The binder covered a patch of molybdopterin-guanine dinucleotide biosynthesis protein B from Bacillales that takes in the N-terminus, a short helix with the loop after it, and the C-terminal tail. The starting design was a 92-residue minibinder that laid its first two helices across this surface. Nothing was measured in a lab: every structure was predicted, and each effect was judged from the computed interface.

Target sequence: MKCLQIVGYKNSGKTTLINKLIKVCHDNQLTVSTIKHHGHGVEDISMDHKEVDSLSFIKNGAQESIVLGKQLMERVTKVDKSLEQIIAEDLSVIPDILLIEGFKHEQYPKVLLTKEADTLEKELENVIYSLNAFDIEENKIFIKWFQNWLEKE

Starting binder: NLKIRRLVRFFRNYLKFLRFFVKRHSGGKKLKNESIKRILKKMVKKFIRYFKEKMRRNRIRLEEEDEELLEFLREYFDEEDYEEFERMLRRQ

Predicted structure:
Amino acid sequence: MKCLQIVGYKNSGKTTLINKLIKVCHDNQLTVSTIKHHGHGVEDISMDHKEVDSLSFIKNGAQESIVLGKQLMERVTKVDKSLEQIIAEDLSVIPDILLIEGFKHEQYPKVLLTKEADTLEKELENVIYSLNAFDIEENKIFIKWFQNWLEKE
Amino acid sequence: NLKIRRLVRFFRNYLKFLRFFVKRHSGGKKLKNESIKRILKKMVKKFIRYFKEKMRRNRIRLEEEDEELLEFLREYFDEEDYEEFERMLRRQ
């Protein structure tokens, strides 16, 4: 399993970039799992989810809610776990690639998405690449770098 | 073949991840934190289960690099799990 964090300030383009990286991995026949830290507000993950039945059940006191579709399953559960516990316990399969959005103070290899001044990098460990994700040419160069990173041993 | 090479690379990358985990939480020494050790042992058990499943269908030969990674991680295997793992490697 190769692990890479994608970090940056709110609205730095993390989710858009991760979706592109998933497509690159898929095109190379690599399996991908994602973990996201949703911790920029004081509220839980419910801030961005409007009236999904499973979240409604949790809000009313359910410990866990499972929604099963034809090809997809959604699980919402009350937990207090570290990133390491989630990696160890909550990945249903071992992926080729693990992409982590956020958890900026964790020490996994990370890509830093910059927006303006580059002060965040000084607070972080193991930054292996930095880019402005909204700059078209920096984005293209990064995707080539990522393709080479997938092949590195 | 190509499928076997990808499988060996997949296992090596997982062993490298486990080594990174140990080094990150120990500063290059043995893990002493019991909750972190328990987390690592869960990852090791997942590795063994997945490897055992793939070994049933494929002959996998580990390289010297893989053996060095396993030796580094040796103490985090339960004794029974490691003996079964070694038997699978010997029996092809």
């Amino acid at each position: 399993m190769k692990c890479l964090q994608i970090v940056g300030y709110k609205n730095s383009g993390k989710t858009t970039l991760i979706n592109k990286l998933i497509k690159v991995c898929h095109d190379n026949q690599l399996t991908v799992s994602t973990i996201k830290h949703h911790g920029h507000g004081v509220e839980d993950i419910s801030m961005d989810h409007k009236e999904v039945d499973s979240l409604s059940f949790i809000k009313n006191g359910a410990q866990e809610s499972i929604v099963l579709g034809k090809q997809l399953m959604e699980r919402v559960t009350k937990v207090d776990k570290s990133l390491e516990q989630i990696i160890a316990e909550d990945l249903s399969v071992i992926p080729d690639i693990l992409l982590i959005e956020g958890f900026k103070h964790e020490q996994y290899p990370k890509v830093l998405l910059t927006k303006e001044a580059d002060t965040l990098e000084k607070e972080l460990e193991n930054v292996i690449y930095s880019l402005n994700a909204f700059d078209i040419e920096e984005n293209k160069i990064f995707i080539k770098w990522f393709q080479n990173w997938l092949e590195k041993e | 073949n190509l499928k076997i090479r990808r499988l060996v690379r997949f296992f090596r990358n997982y062993l490298k991840f486990l080594r990174f985990f140990v080094k990150r939480h120990s500063g290059g020494k043995k893990l002493k934190n019991e909750s972190i050790k328990r987390i690592l042992k869960k990852m090791v058990k997942k590795f063994i289960r997945y490897f055992k499943e793939k070994m049933r269908r494929n002959r996998i030969r580990l390289e010297e690099e893989d053996e060095e990674l396993l030796e580094f991680l040796r103490e985090y295997f339960d004794e029974e799990d490691y003996e079964e793992f070694e038997r699978m490697l010997r029996r092809q």

Each round put substitutions into the parent sequence, meaning the best binder up to that point, and the variant was compared with that parent.

Round 1 made Lys46Leu in the binder's second helix. The lysine had hydrogen-bonded to the backbone of target Ala88 and Leu91 while lying against Ile94. Predicted affinity was far lower, and the model could not place the variant with confidence. Leucine is greasy enough for Ile94 but has no amine to offer backbone carbonyls, which probably accounted for the loss.

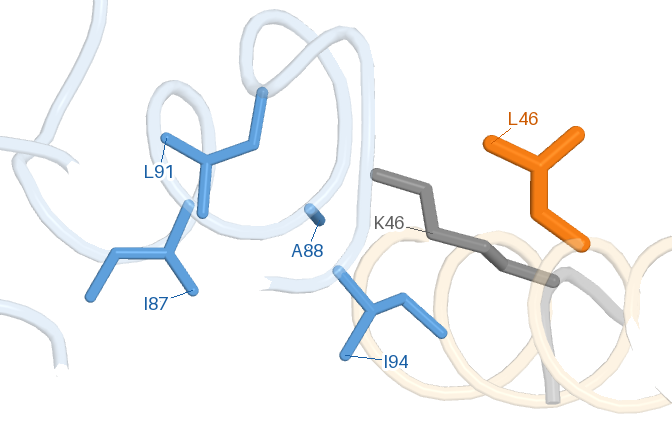
Lys46Leu overlaid on the parent's pose near target Ala88, Leu91 and Ile94, with the old side chain gray, the new one orange and target residues blue. Each close-up shows one of several predicted models, with close polar atoms joined by dashes; a bond that most other predictions lack is treated as absent in the text.

Round 2 combined Met43Phe and Tyr50Gln, also in the second helix. Met43 had touched target Ile87 and Ala88, and Tyr50 had rested on Ile94. Computed binding went up, and the variant became the parent. Phe43 kept the methionine's partners and also reached target Met1 and Ile94, while Gln50 stayed on Ile94 and hydrogen-bonded to its backbone. Either the fuller hydrophobic packing or the new polar anchor could have been responsible.

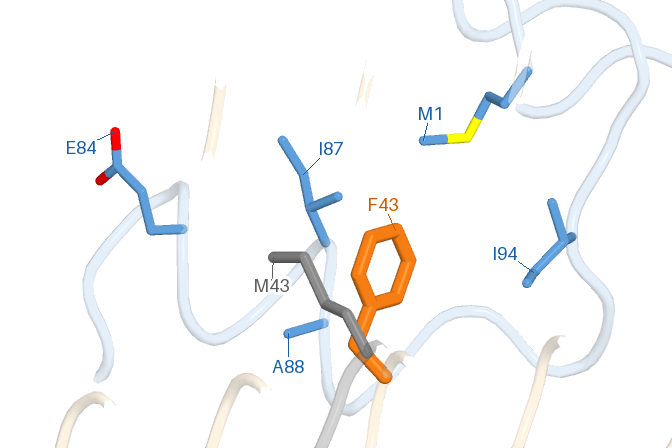
Met43Phe among target Met1, Ile87, Ala88 and Ile94.

In round 3, Lys16Arg came with Lys46Arg. Lys16, in the first helix, had touched target Glu153, and Lys46 still held the backbone of Ala88 and Leu91. The pair was expected to hurt badly. Yet Arg46 kept those hydrogen bonds, and Arg16 added one to the Glu153 backbone. Binder Lys42 lost its salt bridge to target Glu89, so the bulkier Arg46 may have disturbed its neighbors, but the contacts did not explain so large a drop.

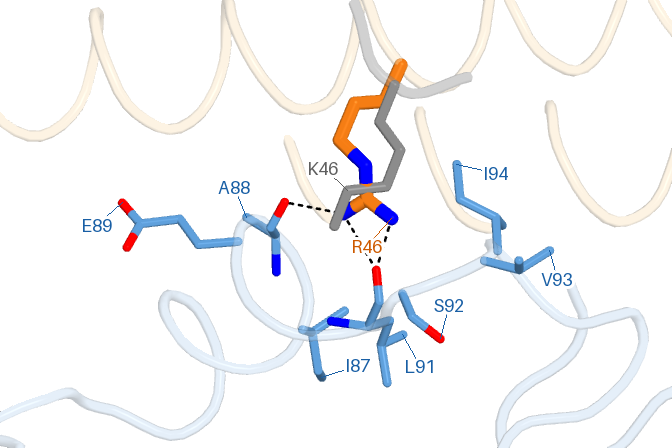
Lys46Arg beside target Ala88, Glu89, Leu91 and Ile94.

Round 4 replaced two aromatics in the first helix, with Tyr14Arg and Phe20Leu. Tyr14 had leaned on target Ile94, and Phe20 on Gln107 and Tyr108. Computed binding went down sharply, and no reliable complex emerged. A charge beside hydrophobic Ile94 and the loss of a ring against Tyr108 were both plausible causes.

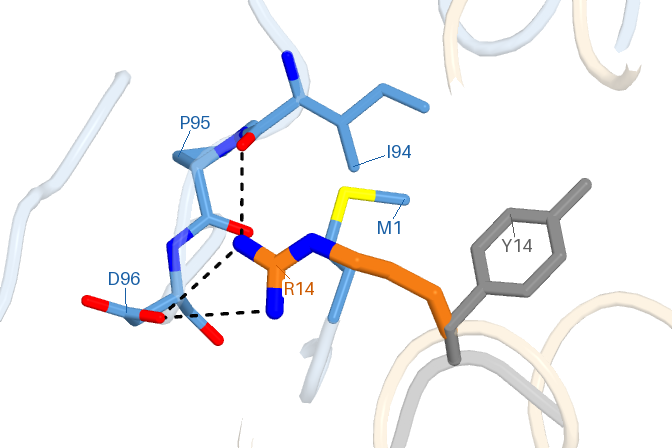
Tyr14Arg near target Met1, Ile94, Pro95 and Asp96.

Round 5 brought Lys16Asn, Leu73Met and Arg91Ala. Only Lys16 had a steady partner, target Glu153; binder Leu73 sat in the third helix and binder Arg91 in the terminal loop. Predicted affinity was higher, and all three were carried forward. Asn16 only grazed Glu153, and the other two still made no lasting contact. Elsewhere, binder Arg12 settled against Glu153 and His25 gained a hydrogen bond to target Glu84. The benefit may have been indirect, and the contacts did not point to any one substitution.

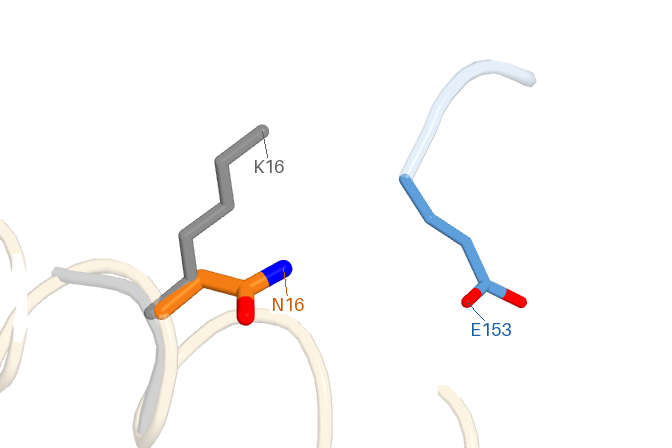
Lys16Asn next to target Glu153.

Ile39Tyr was the only substitution in round 6. The isoleucine, in the second helix, had touched just Gln85 on the target. The change was expected to help, and it entered the parent sequence. Tyr39 spread over Glu84, Gln85, Ala88 and Glu89 and hydrogen-bonded to Glu84. A long ring tipped with a hydroxyl probably suited this partly acidic helix face, since it could cover the surface and pair with a carboxylate at once.

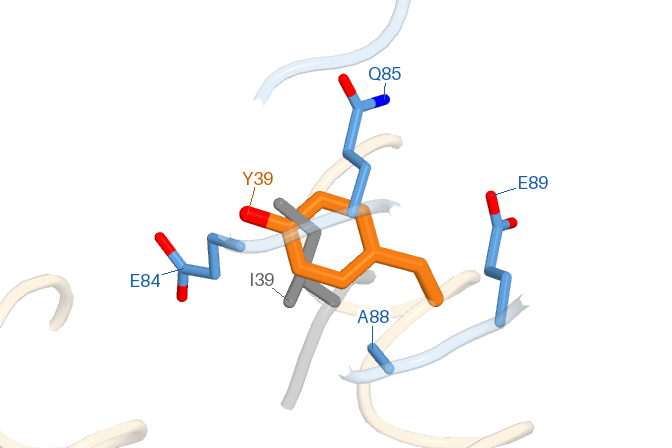
Ile39Tyr along target Glu84, Gln85, Ala88 and Glu89.

Round 7 tried Asn13Glu in the first helix, where the asparagine had lain against target Met1 and Lys2. Predicted affinity was much lower. Glu13 kept both neighbors and showed a backbone-to-backbone hydrogen bond with Met1, but binder Arg9 lost its salt bridge to target Glu151 and ended up near the like charge of Lys2. Binder Arg12 also left Glu153. Although an acid next to Lys2 looked attractive, it likely upset the charge pairing with the target's acidic tail.

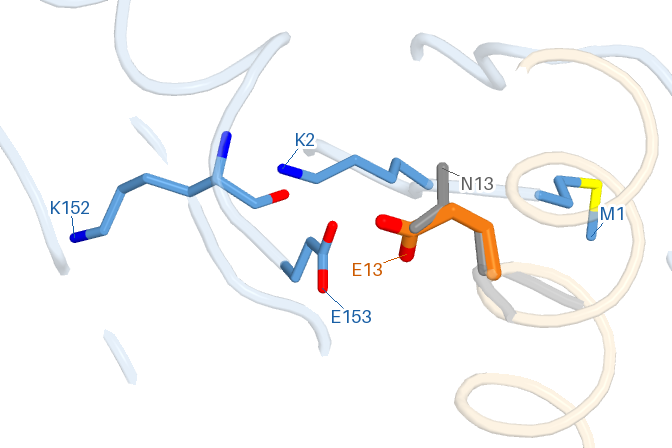
Asn13Glu near target Met1, Lys2, Lys152 and Glu153.

Round 8 made Arg9Asn, Phe20Tyr and Phe43Trp. Arg9 had held target Glu151 by a salt bridge and a hydrogen bond to its backbone, Phe20 had covered Gln107 and Tyr108, and Phe43 had sat among Met1, Ala88 and Ile94. Together they were expected to hurt a great deal. Asn9 made no steady contact, and Trp43 lay on Ile87 and Ala88, away from Met1 and Ile94. Tyr20 stayed on Tyr108 and bonded to the Gln107 backbone. The lost charge pair and a poorly fitting indole were the likelier culprits, though neither was isolated.

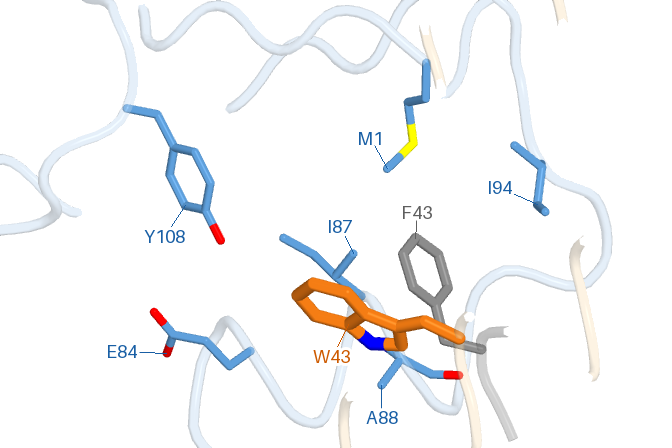
Phe43Trp among target Met1, Ile87, Ala88 and Ile94.

Arg12Lys and Phe21Tyr followed in round 9, both in the first helix. Arg12 had touched target Glu153, while Phe21 had nestled among Glu84, Ile87, Ala88 and Tyr108. Computed binding went down steeply. Lys12 hardly reached Glu153, Tyr21 kept only Glu84, and binder Tyr39 lost its hold on that same glutamate. The added hydroxyl may have been hard to fit into a snug, mostly nonpolar spot, although the lysine could have contributed.

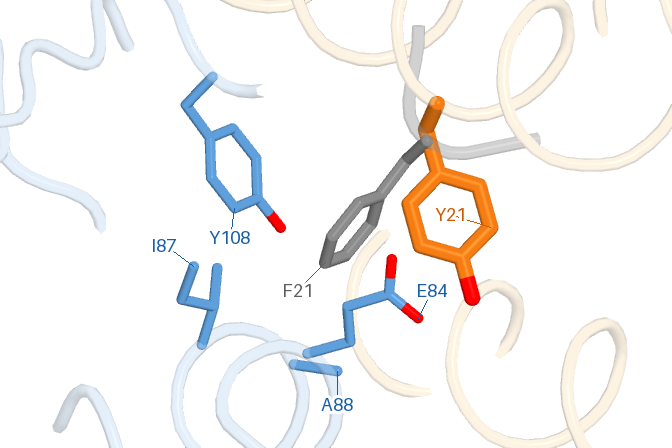
Phe21Tyr beside target Glu84, Ile87, Ala88 and Tyr108.

Round 10 introduced Asn13Tyr, Phe43Leu and Phe47Asp. Asn13 had touched target Met1 and Lys2, Phe43 had met Met1, Ala88 and Ile94, and Phe47, a turn further along, had also lain on Ile94. Predicted affinity was far lower, with no trustworthy placement of the binder. Shrinking one ring and turning the other into an acid probably stripped the hydrophobic cover from Ile94, and tyrosine may have crowded the target's N-terminus.

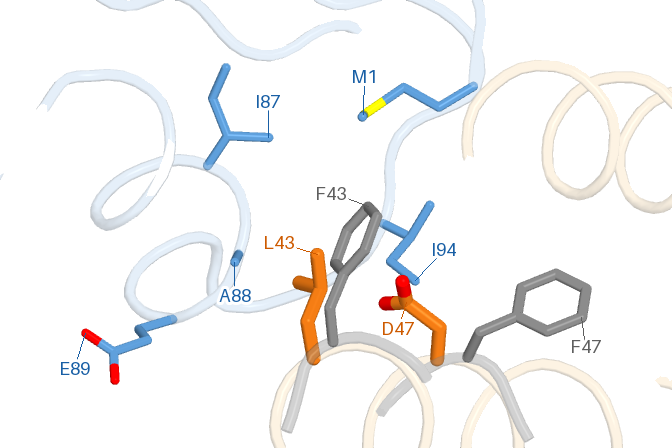
Phe43Leu and Phe47Asp overlaid on the parent's pose near target Met1, Ala88 and Ile94.

Round 11 paired Lys42Ala with Phe47Met in the second helix. Lys42 had formed a salt bridge with target Glu89, and Phe47 had rested against Ile94. Computed binding went down. Met47 still reached Ile94, whereas Ala42 merely brushed Ala88. The missing salt bridge was the simplest explanation, though methionine might also have packed less well than the ring.

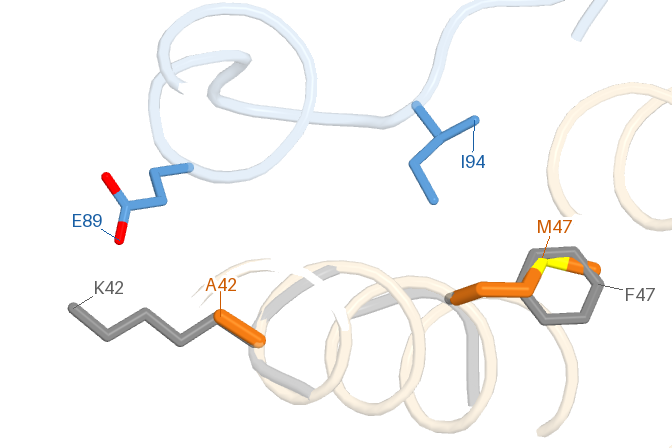
Lys42Ala and Phe47Met with target Glu89 and Ile94.

His25Tyr and Gln50Phe made up round 12. His25, in the first helix, had hydrogen-bonded to target Glu84, and Gln50 to the backbone of Ile94. This combination was expected to hurt severely, and the model found no dependable arrangement for the complex. Phenylalanine could not replace the glutamine's hydrogen bond, and tyrosine may have been too long for the histidine's place, so either could have mattered.

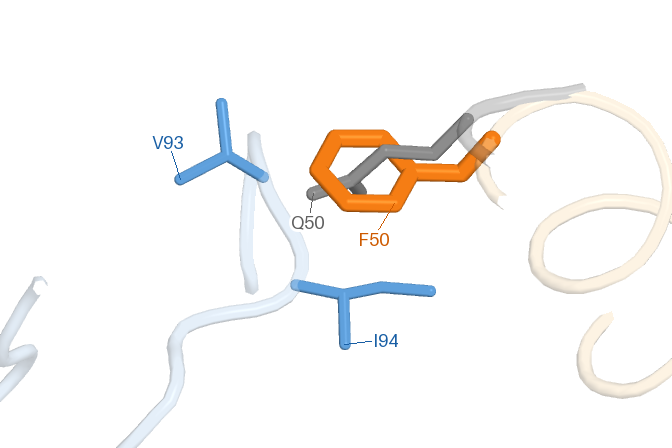
Gln50Phe beside target Val93 and Ile94.

Round 13 tested Phe20Leu by itself, removing the ring that had lain on target Gln107 and Tyr108. Predicted affinity was lower. Leu20 found no steady partner, and binder Phe21 also lost touch with Tyr108, suggesting that this site needed an aromatic's reach. The drop was milder than in round 4, which hinted that Tyr14Arg had added to the damage there, although the parents differed.

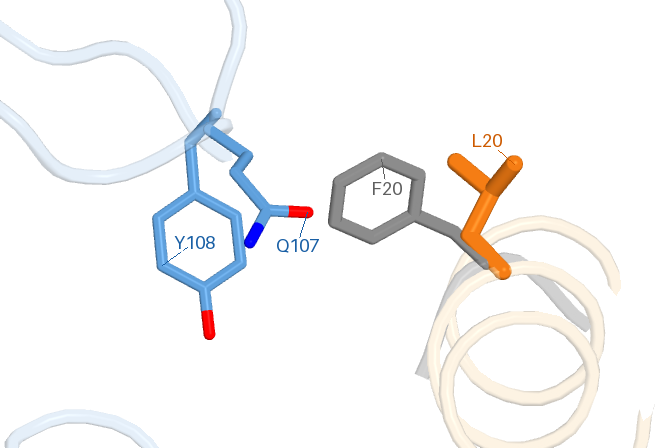
Phe20Leu facing target Gln107 and Tyr108.

In round 14 the substitutions were Lys42Gln and Gln50Asn. Lys42 had paired with target Glu89, and Gln50 had bonded to the Ile94 backbone. They were expected to hurt. Asn50 preserved that hydrogen bond and touched Val93 as well, but Gln42 only skimmed Ala88. As in round 11, the loss plausibly came from leaving Glu89 without a positive partner.

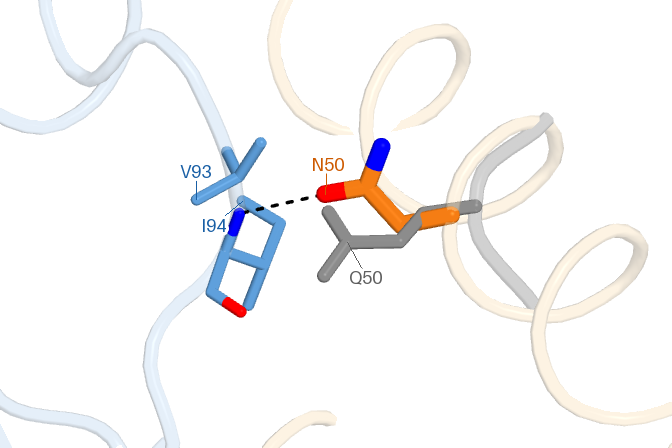
Gln50Asn beside target Val93 and Ile94.

Round 15 made Tyr39Ile and Gln50Phe. Tyr39 had spanned target Glu84, Gln85, Ala88 and Glu89, and Gln50 had held the backbone of Ile94. Computed binding went down a long way. Ile39 touched only Gln85, and Phe50 lay on Val93 and Ile94 with no hydrogen bond. The second helix had given up polar anchors at two separate places, and nonpolar contact apparently did not compensate.

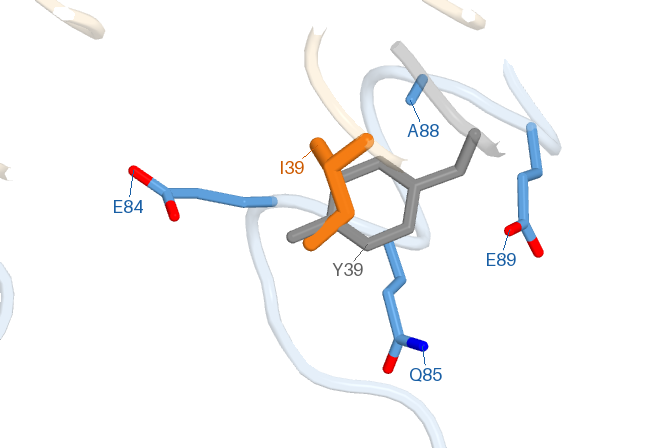
Tyr39Ile along target Glu84, Gln85, Ala88 and Glu89.

Round 16 put Tyr14Thr and Phe21Ile into the first helix. Tyr14 had leaned on target Ile94, and Phe21 had touched Glu84, Ile87, Ala88 and Tyr108. Predicted affinity was higher, making this variant the parent. Thr14 left Ile94 and hydrogen-bonded to the backbone of target Met1, while Ile21 retained Glu84 and Tyr108. The new bond may have secured the N-terminus, or the smaller side chains may have let the helix sit more comfortably. Neither position appeared to need a ring.

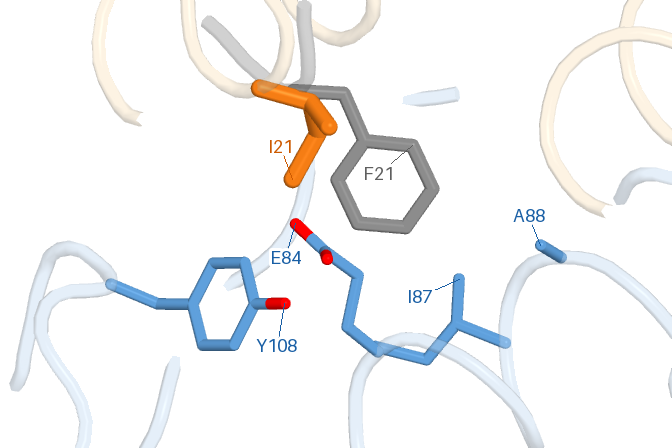
Phe21Ile among target Glu84, Ile87, Ala88 and Tyr108.

Round 17 made Tyr39Ile alone, where the tyrosine had covered target Gln85, Ala88 and Glu89 and bonded to Glu84. Computed binding went down. Ile39 touched Gln85 and Ala88 but neither glutamate, mirroring round 6 and supporting the value of tyrosine's length and hydroxyl. The larger fall in round 15, on an earlier parent, suggested that Gln50Phe had carried a cost of its own.

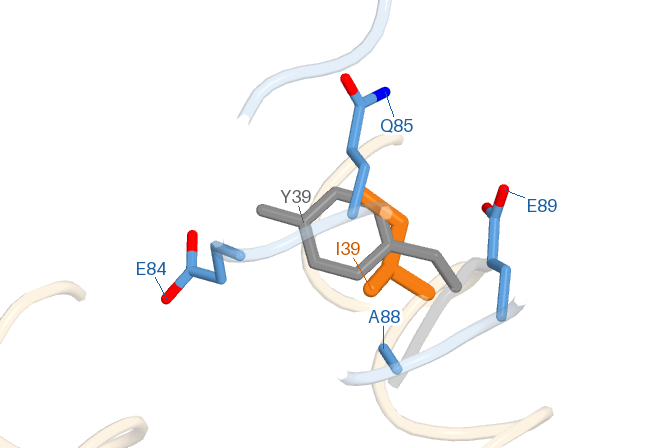
Tyr39Ile facing target Glu84, Gln85, Ala88 and Glu89.

Round 18 combined Lys42Leu and Lys46Met. Lys42 had made its salt bridge to target Glu89, and Lys46 had bonded to the Leu91 backbone while lying on Ile94. Predicted affinity was much lower. Leu42 still touched Glu89 and Met46 still touched Ile94, but both polar links vanished, along with binder Tyr39's hydrogen bond to Glu84. The lysines' amines evidently supplied something that nonpolar chains could not.

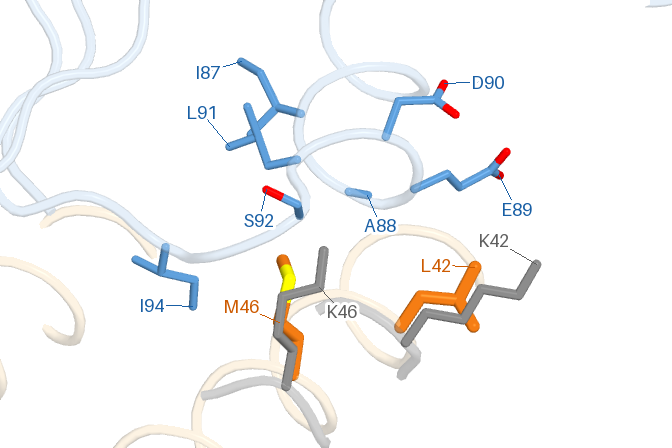
Lys46Met and Lys42Leu near target Glu89, Leu91 and Ile94.

The best design overall came from round 16. It carried Tyr14Thr, Lys16Asn, Phe21Ile, Ile39Tyr, Met43Phe, Tyr50Gln, Leu73Met and Arg91Ala. Its interface was modelled with confidence, and its predicted affinity was far higher than the starting design's.

Final binder: NLKIRRLVRFFRNTLNFLRFIVKRHSGGKKLKNESIKRYLKKFVKKFIRQFKEKMRRNRIRLEEEDEELLEFMREYFDEEDYEEFERMLRAQ

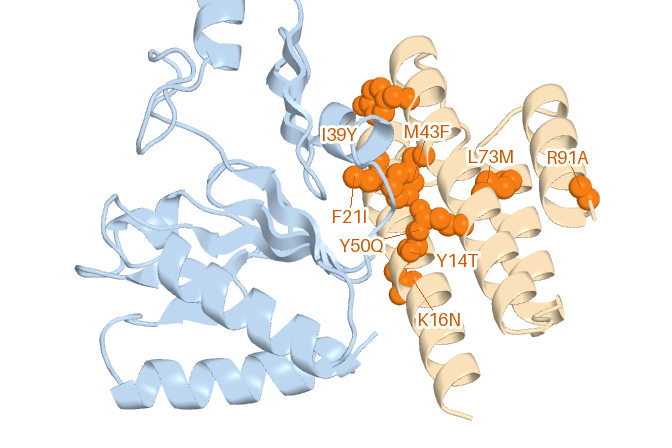
The final complex, with the target pale blue, the binder pale orange and side chains that differ from the start as orange spheres.

For this target, the predictions favored a hydrophobic center ringed by well-placed polar groups. In the center, binder Phe10, Phe17, Phe43 and Phe47 together covered target Met1, Cys3, Ile87, Ala88 and Ile94, with the aromatic Phe20 and the smaller Ile21 against Tyr108. Around it, the favored pairings were binder Tyr39 and His25 with target Glu84, Lys42 with Glu89, and Arg9 with Glu151. Exposed target backbone was best met by hydrogen-bonding side chains: binder Lys46 for Leu91, Gln50 for Ile94 and Thr14 for Met1.

Single substitutions argued against leucine at binder positions 20 and 46, glutamate at 13 and isoleucine at 39. Combined substitutions gave less certain warnings against an uncharged residue at 9 or 42, arginine at 14 or 46, tyrosine at 21, tryptophan at 43, aspartate at 47 and phenylalanine at 50. Above all, the predictions disfavored trading a polar anchor at the rim for a purely greasy side chain.